# An antibody Fv against the terminal repeat-encoded protein

The only cysteine in the target, a terminal repeat-encoded protein, sat in the middle of a largely helical site, among hydrophobic side chains bordered by acidic ones. The binder was an antibody Fv that approached this site with both chains. All structures were computed, and every statement about binding was a prediction from a modeled interface rather than a measurement.

Target sequence: MIILNYTKEKEMITMTKTIKQLESQLESLERKSDEELANGYYDRFERTCAQIRELDLQIELKKNSETV

Starting design: VH: QVQLVQSGAEVKKPGSSVKVSCKASGGFTYTDRISWVRQAPGQGLEWMGRIKPSNGETNYAQKFQGRVTITADKSTSTAYMELSSLRSEDTAVYYCARGSYRYLPGGLFSDYWGQGTLVTVSS VL: DIQMTQSPSSVSASVGDRVTITCRASQGIGNVLAWYQQTPGKAPKLLIYAAGRLQSGVPSRFSGSGSGTDFTLTISSLQPEDFATYYCQQSFSSVYTFGPGTKVDIK

Backbone model:
């Protein structure tokens, strides 16, 4: 019957939802880094920037895998 | 490798509009911000505004509010700056500049600049 | 909009001189300040970000300091390629502003 197609639909929905969650998290981290720099929290600022860079790359890689 | 390539020089009449393009080779990242900065002959740098292409959010300097419109097309990885009601005082080189967390801690600092576009406003 | 000022407006200097340029903001901007160098006919180049962080590829003779409203760019030993105009910029607010620039000329 159609059980295999049902499983593929769930995987597609999960991937789409994950990208949107990552994008929302990234915007929150950008605001956090801006505040940390404005308050002179350099160590926190640099750590948050590293998280932002990693997440930016992960979103790009995830989008590329969806177009294959 | 990121490069910003701007459209060519333009000569415009007073009262008209100009739209300058800025293409990001390699595309926009999610954290990109594109600023537009102009420089009149012999004068300093003047920030006009910024866009975040991923969400379309814009901010404009008060001096240009109502005359400048900054847009971005994600499908072509191109940002645009349109300045209306041109006057001779708008004669300047117009730069686009990119800040991104991908290549520098903090997306608030412009580490890549376009080559500049001369806009001349004369009758 | 946050107003930025620079002092001096110009300075004449010789190779090997120490040059100090100041920048002041009309309100507190934390450490959200950059310094840009511009030679005639070229786009600006980022030197210093976050008030005191040196951009990659920028010589160590450049340094930045300050926080809040008062900031300084120092060139410890001026080189021929350093004759340019220097701009500070705040990006603390959603509307960025440049200082008016400081021209460093050959004496």
């Amino acid at each position: 019957m159609i059980i295999l197609n049902y499983t593929k639909e769930k995987e597609m929905i999960t991937m789409t939802k994950t990208i949107k969650q990552l994008e929302s998290q990234l915007e929150s981290l950008e605001r956090k880094s801006d505040e940390e720099l404005a308050n002179g929290y350099y160590d926190r600022f640099e750590r948050t920037c590293a998280q932002i860079r990693e997440l930016d790359l992960q979103i790009e890689l995830k989008k590329n895998s969806e177009t294959v | 490798q990121v490069q910003l390539v701007q459209s060519g020089a333009e000569v415009k009449k007073p009262g008209s509009s100009v739209k300058v393009s800025c293409k990001a080779s390699g595309g926009f990242t999610y954290t990109d911000r594109i600023s537009w900065v102009r420089q009149a002959p012999g004068q300093g740098l003047e920030w006009m505004g910024r866009i975040k292409p991923s969400n379309g959010e814009t901010n404009y300097a008060q001096k240009f509010q109502g005359r400048v419109t900054i847009t971005a097309d994600k499908s072509t990885s191109t940002a645009y700056m349109e300045l209306s009601s041109l006057r001779s005082e708008d004669t300047a080189v117009y730069y686009c500049a990119r800040g991104s967390y991908r290549y520098l801690p903090g997306g608030l600092f412009s580490d890549y600049w376009g080559q500049g576009t001369l806009v001349t406003v004369s009758s | 909009d946050i107003q930025m000022t620079q002092s001096p407006s110009s300075v004449s200097a010789s190779v090997g001189d120490r040059v100090t340029i100041t920048c002041r903001a009309s309100q507190g901007i934390g450490n959200v300040l950059a310094w840009y160098q511009q030679t005639p006919g070229k786009a600006p180049k980022l030197l210093i970000y976050a008030a005191g962080r040196l951009q990659s590829g920028v010589p160590s003779r450049f340094s930045g300091s300050g926080s809040g409203t008062d900031f300084t760019l120092t060139i410890s030993s001026l080189q021929p390629e350093d004759f340019a105009t220097y701009y500070c910029q705040q990006s603390f607010s959603s509307v960025y502003t440049f200082g008016p620039g400081t021209k460093v000329d050959i004496k």

Binder residues are marked heavy or light, and numbering runs sequentially along each chain rather than following an antibody scheme.

## The helical face and its edges

The first candidate carried heavy T31I/light R53L. Heavy T31, in CDR-H1, had rested against target L26 and D56, while light R53, in CDR-L2, had lain against target Y42 and formed a salt bridge with E46. Our model suggested that the pair severely hindered recognition of the target, and both edits were dropped. No reliable pose emerged. The larger isoleucine may have crowded the helices, but the effects of the two edits could not be separated here.

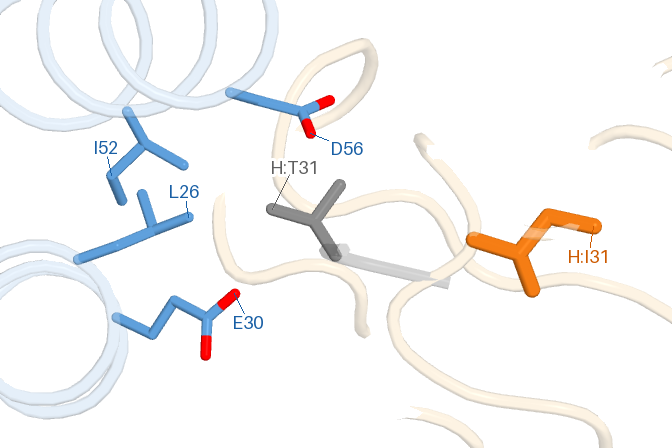
Heavy T31I overlaid on the earlier pose, with the old side chain gray, the new one orange and target L26, E30, I52 and D56 blue. Only one of the repeated predictions is pictured each time, with dashes for its possible hydrogen bonds; the description keeps to bonds found in a majority of the models.

Heavy K52A removed a CDR-H2 lysine that had formed a salt bridge with target E30. The modeled interface was plausibly far less stable, so the starting design stood. The variant could not be placed with confidence, which left open whether the lost charge or some other effect of alanine on the loop was responsible.

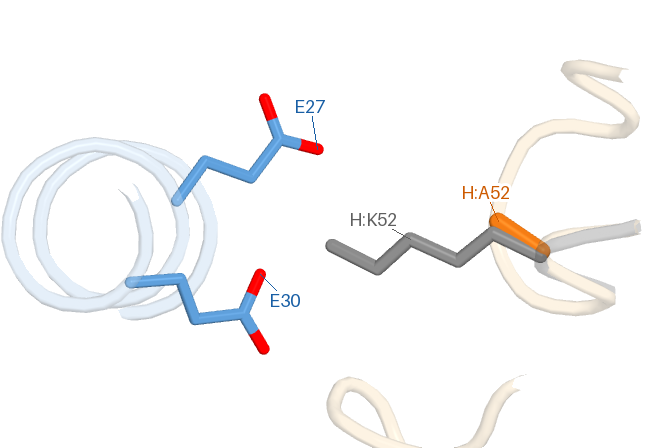
Heavy K52A overlaid on the earlier pose, beside target E27 and E30.

Heavy Y101V shortened a central CDR-H3 residue that had touched target E30, C49 and I52 and hydrogen-bonded to S33 and D34. With valine in place, predicted binding was weaker than for the starting design, and tyrosine stayed. Valine kept only the contacts with target C49 and I52, and heavy Y30 and R102 lost contacts as well. A short, nonpolar side chain probably could not serve both the hydrophobic patch and the polar residues opposite it.

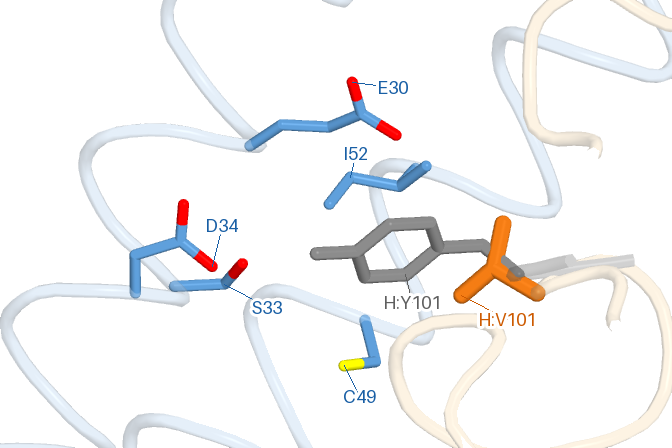
Heavy Y101V among target E30, S33, D34, C49 and I52.

Light G30K/R53L changed a CDR-L1 glycine that had only grazed target A38, along with the arginine that had engaged target Y42 and E46. The predicted outcome was a gain in binding, and this became the best design so far. Light K30 hydrogen-bonded to target N39, and light L53 stayed against Y42 without the salt bridge. Elsewhere, heavy K52 gained a salt bridge to target E27, and several packing contacts came or went. Lysine's longer reach may have helped, although neither edit was tested alone.

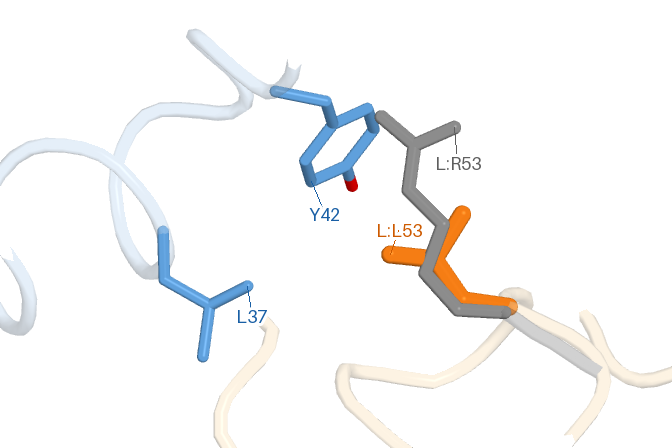
Light R53L near target L37 and Y42, with the old binder overlaid on the new pose.

## The CDR-H3 loop

Heavy Y101F removed the hydroxyl from a tyrosine that now lay against target E30, D34 and I52 and hydrogen-bonded to D34. For this candidate, computed association was strongly disfavored relative to the best design so far, and the edit was discarded. Phenylalanine preserved the packing but lost the hydrogen bond, and heavy K52 lost its bridge to target E27. The hydroxyl, a good donor to a carboxylate, appeared to supply something that the ring alone could not.

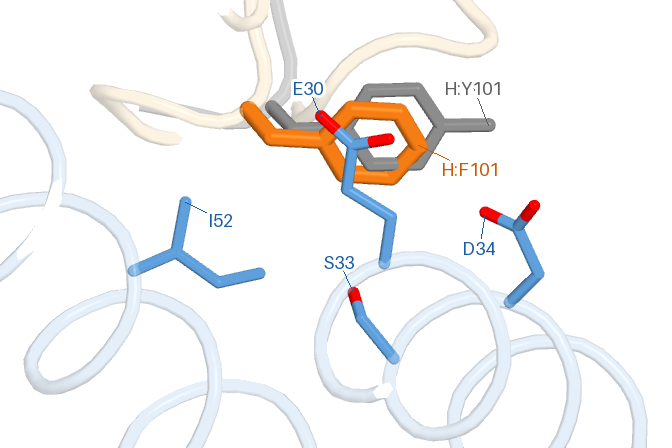
Heavy Y101F with target E30, S33, D34 and I52.

Heavy L108Y put an aromatic ring where leucine had leaned on target D34. Our model suggested that this greatly hindered recognition, so leucine was retained. The tyrosine kept that contact and added a hydrogen bond to target D34, but other contacts shifted: heavy Y101 gained target S33 and C49 while losing its packing against D34, heavy K52 lost target E27, and heavy R102 no longer packed against target R53. The extra bulk may have unsettled its neighbors, though these mixed changes did not clearly explain so large a loss.

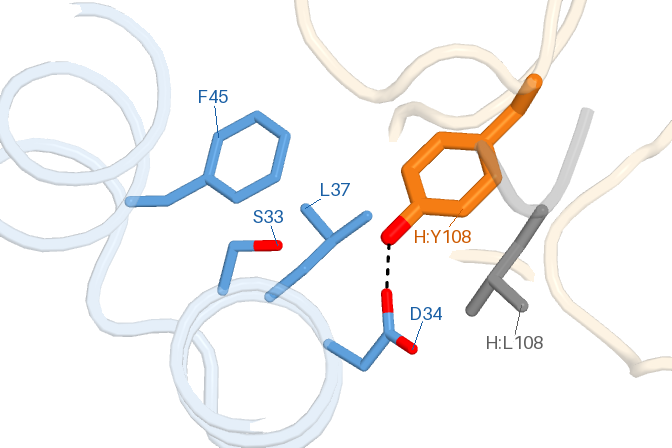
Heavy L108Y with target S33, D34, L37 and F45.

Heavy F109Y added a hydroxyl to a ring that had rested on target L37. The modeled interface was plausibly as stable as before, and the edit was not carried forward. Tyrosine only brushed target L37, suggesting that this contact could loosen at little cost.

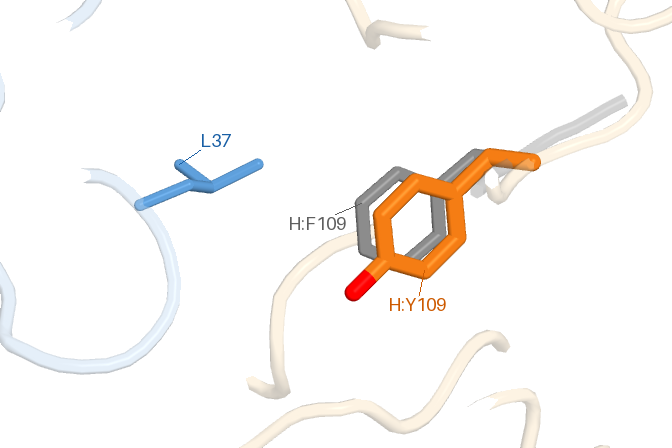
Heavy F109Y beside target L37.

Heavy R102G removed a side chain that had stretched along target R53, D56 and L57 and formed a salt bridge with D56. With glycine in place, predicted binding was stronger than for the best design so far, and the edit was kept. Glycine made only glancing contact with target C49, I52 and R53, so the contacts did not explain the gain. It may have freed the backbone or relieved the cost of holding an arginine beside the positively charged target R53.

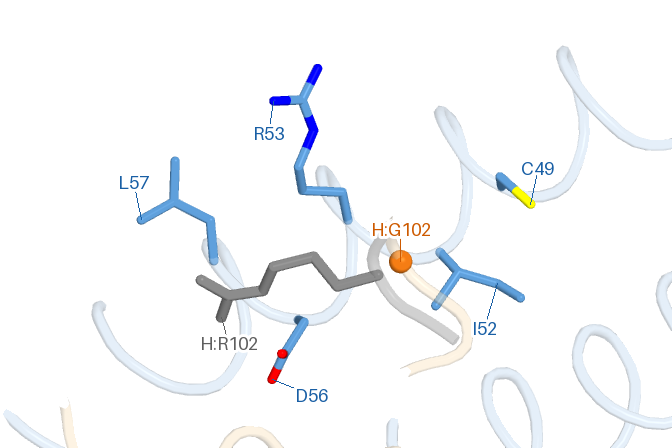
Heavy R102G with target C49, I52, R53, D56 and L57.

## CDR-H1 and CDR-H3 along the helices

Heavy Y30R replaced a CDR-H1 tyrosine that had touched target E23 and L26 and made a backbone hydrogen bond with D56. The computed outcome was a gain in binding, making this the best design so far. Arginine lay along target L26 and I59, hydrogen-bonded to the backbone of D56 and formed salt bridges with D56 and E60. Its long stem and charged tip likely suited this mixed hydrophobic and acidic patch well enough to offset the nearby positive charge of target K63.

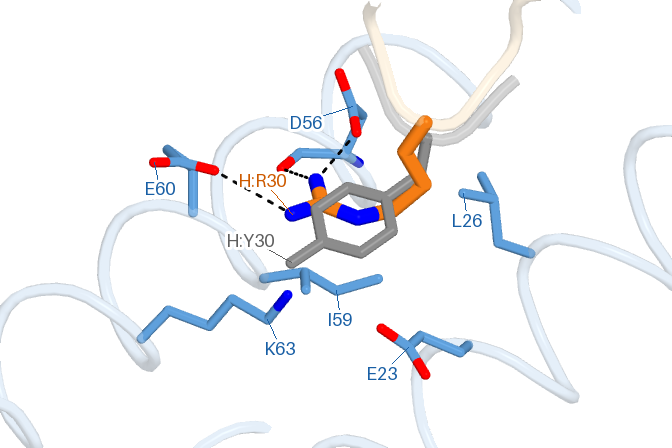
Heavy Y30R with target E23, L26, D56, I59, E60 and K63.

Heavy Y101R/Y103W changed two CDR-H3 tyrosines, the first of which had engaged target E30, D34 and I52, and the second target R53. For this binder, predicted association was disfavored relative to the best design so far, and neither edit was kept. Heavy R101 bridged to target E30 and D34, hydrogen-bonded to S33 and reached F45 and C49. Heavy W103 hydrogen-bonded to target E46 and covered C49, A50 and R53. However, heavy R33 switched from target E30 to D34, heavy K52 lost target E27, and heavy G102 lost a backbone hydrogen bond. The new contacts perhaps displaced better ones, but neither edit could be blamed alone.

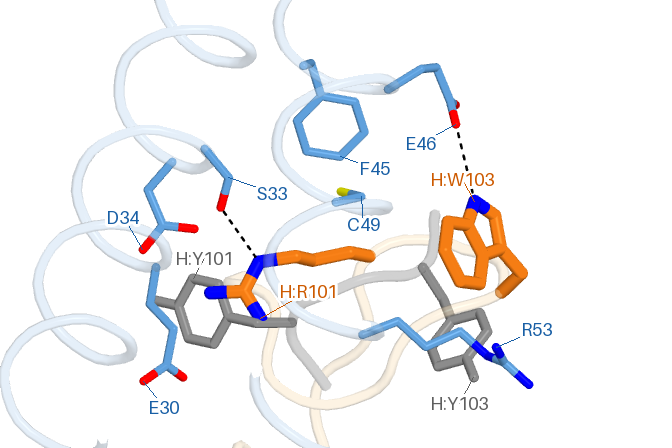
Heavy Y101R/Y103W with target E30, S33, D34, F45, E46, C49 and R53, the old binder overlaid on the new pose.

Heavy G102P placed proline where glycine had by then formed a backbone hydrogen bond with target R53. Our model suggested that the edit sharply hindered recognition, and glycine remained. Proline pressed against target C49, I52 and R53, but the hydrogen bond disappeared, as did the contact between heavy Y103 and target R53. Since glycine had also outperformed arginine, this position seemed to reward small size and backbone freedom over added packing.

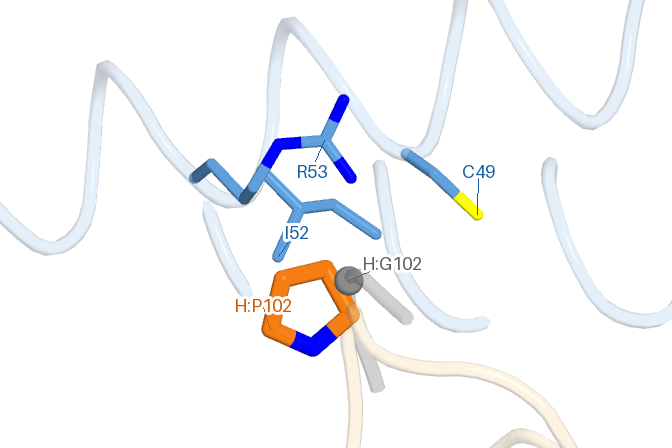
Heavy G102P with target C49, I52 and R53.

Heavy G106Q added a side chain at a CDR-H3 position that had scarcely reached target F45. The modeled interface was plausibly less stable, and the edit was set aside. Glutamine met target F45 and hydrogen-bonded to S33, so the contacts gave no reason for the loss. Burying a polar group or restricting the loop may have cost more than they returned.

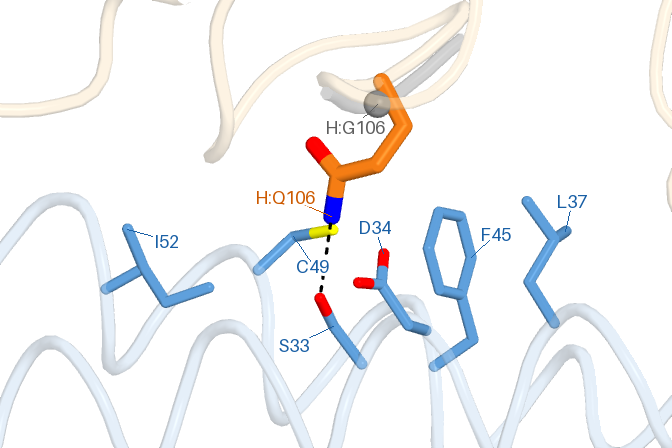
Heavy G106Q with target S33, D34, L37, F45, C49 and I52.

## Around target L37 and E30

Heavy T31W/light A50M enlarged two small residues. Heavy T31 had by now only skimmed target L26, E30 and I52, while light A50, in CDR-L2, had sat against target L37. With both edits in place, predicted binding was much weaker than for the best design so far, and they were dropped. No dependable pose was found. Either larger side chain could have crowded the interface.

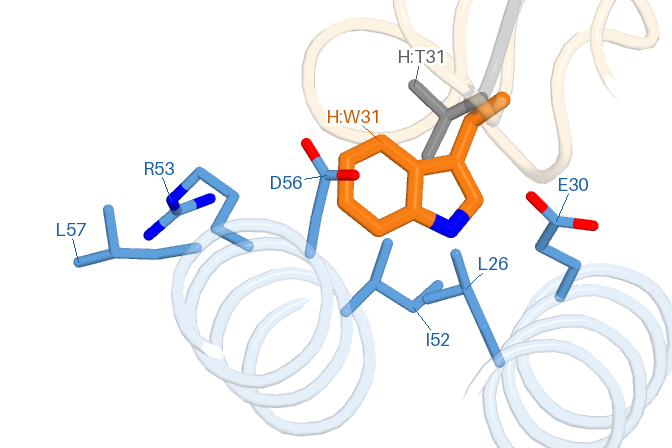
Heavy T31W overlaid on the earlier pose, with target L26, E30, I52, R53, D56 and L57.

Light A50L changed only the alanine against target L37. The predicted outcome was a large loss of binding, so alanine stayed. The complex could not be modeled confidently. Leucine would ordinarily suit a hydrophobic partner, which pointed to a lack of room.

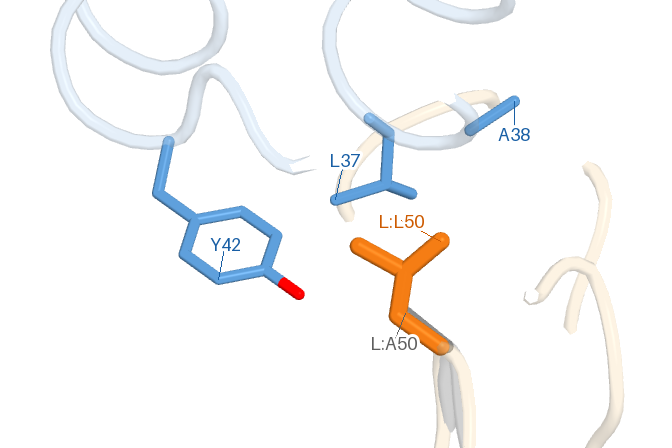
Light A50L overlaid on the earlier pose, with target L37, A38 and Y42.

Light A50R put a long, charged side chain at the same contact with target L37. Computed association was heavily disfavored relative to the best design so far, and the candidate was rejected. Again there was no trustworthy pose. Methionine, leucine and arginine differed in chemistry but all exceeded alanine in size, making bulk the likeliest shared problem.

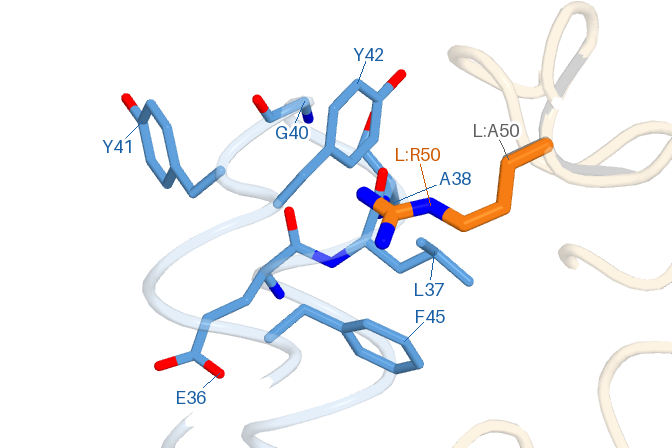
Light A50R overlaid on the earlier pose, with target E36, L37, A38, G40, Y41, Y42 and F45.

Heavy K52N substituted a neutral amide for the lysine that had bridged to target E27 and E30. Our model suggested that this did not appreciably affect recognition, and lysine was retained. Asparagine made no lasting contact with the target, and heavy E57 no longer sat close to the similarly charged target E27. The salt bridges therefore seemed dispensable in this design, perhaps because a repulsion left with them. Alanine had been tried in a different background, and the contacts did not explain why it fared so differently.

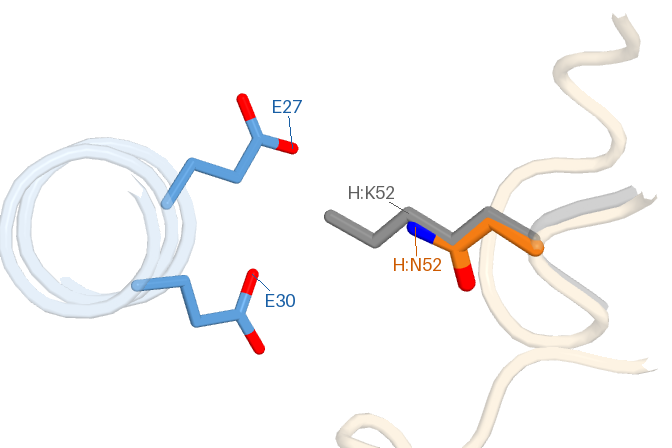
Heavy K52N beside target E27 and E30.

## The whole interface

The best design overall carried heavy Y30R/R102G and light G30K/R53L. It had a confidently modeled interface and was predicted to bind far better than the starting design.

Final design: VH: QVQLVQSGAEVKKPGSSVKVSCKASGGFTRTDRISWVRQAPGQGLEWMGRIKPSNGETNYAQKFQGRVTITADKSTSTAYMELSSLRSEDTAVYYCARGSYGYLPGGLFSDYWGQGTLVTVSS VL: DIQMTQSPSSVSASVGDRVTITCRASQGIKNVLAWYQQTPGKAPKLLIYAAGLLQSGVPSRFSGSGSGTDFTLTISSLQPEDFATYYCQQSFSSVYTFGPGTKVDIK

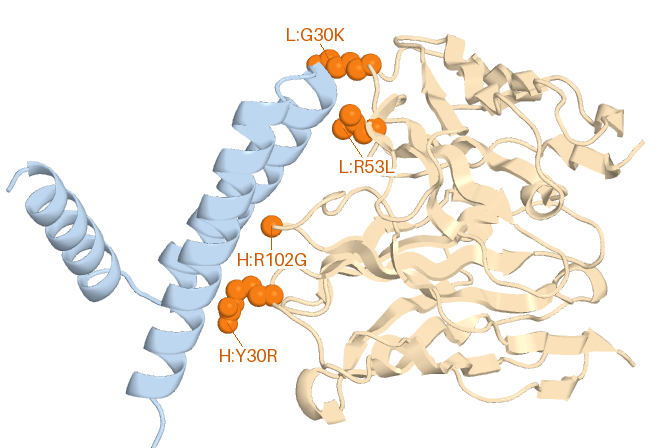
The final complex, with the target pale blue, the binder pale orange and side chains that differ from the start as orange spheres.

At the center of the site, the predictions favored tyrosine at heavy 101, with its ring against target E30 and I52 and its hydroxyl available to D34. They also favored glycine at heavy 102 and 106, and arginine at heavy 30 facing target D56 and E60. Heavy L104 and F109 covered target F45 and L37, with tyrosine tolerated at heavy 109. Heavy R33 and K52 paired with target E30, although asparagine served about as well at heavy 52. On the light chain, lysine at 30 and leucine at 53 were favored as a pair, meeting target N39 and Y42, and alanine at 50 suited target L37.

The predictions argued against enlarging light A50, putting tyrosine at heavy 108, proline at heavy 102 or alanine at heavy 52, and removing the hydroxyl of heavy Y101. Larger residues at heavy 31 were also suspect, though tested only alongside other edits. In CDR-H3, added contacts repeatedly came with weaker predicted binding, so preserving the loop's fit appeared to matter more than making it touch more of the target.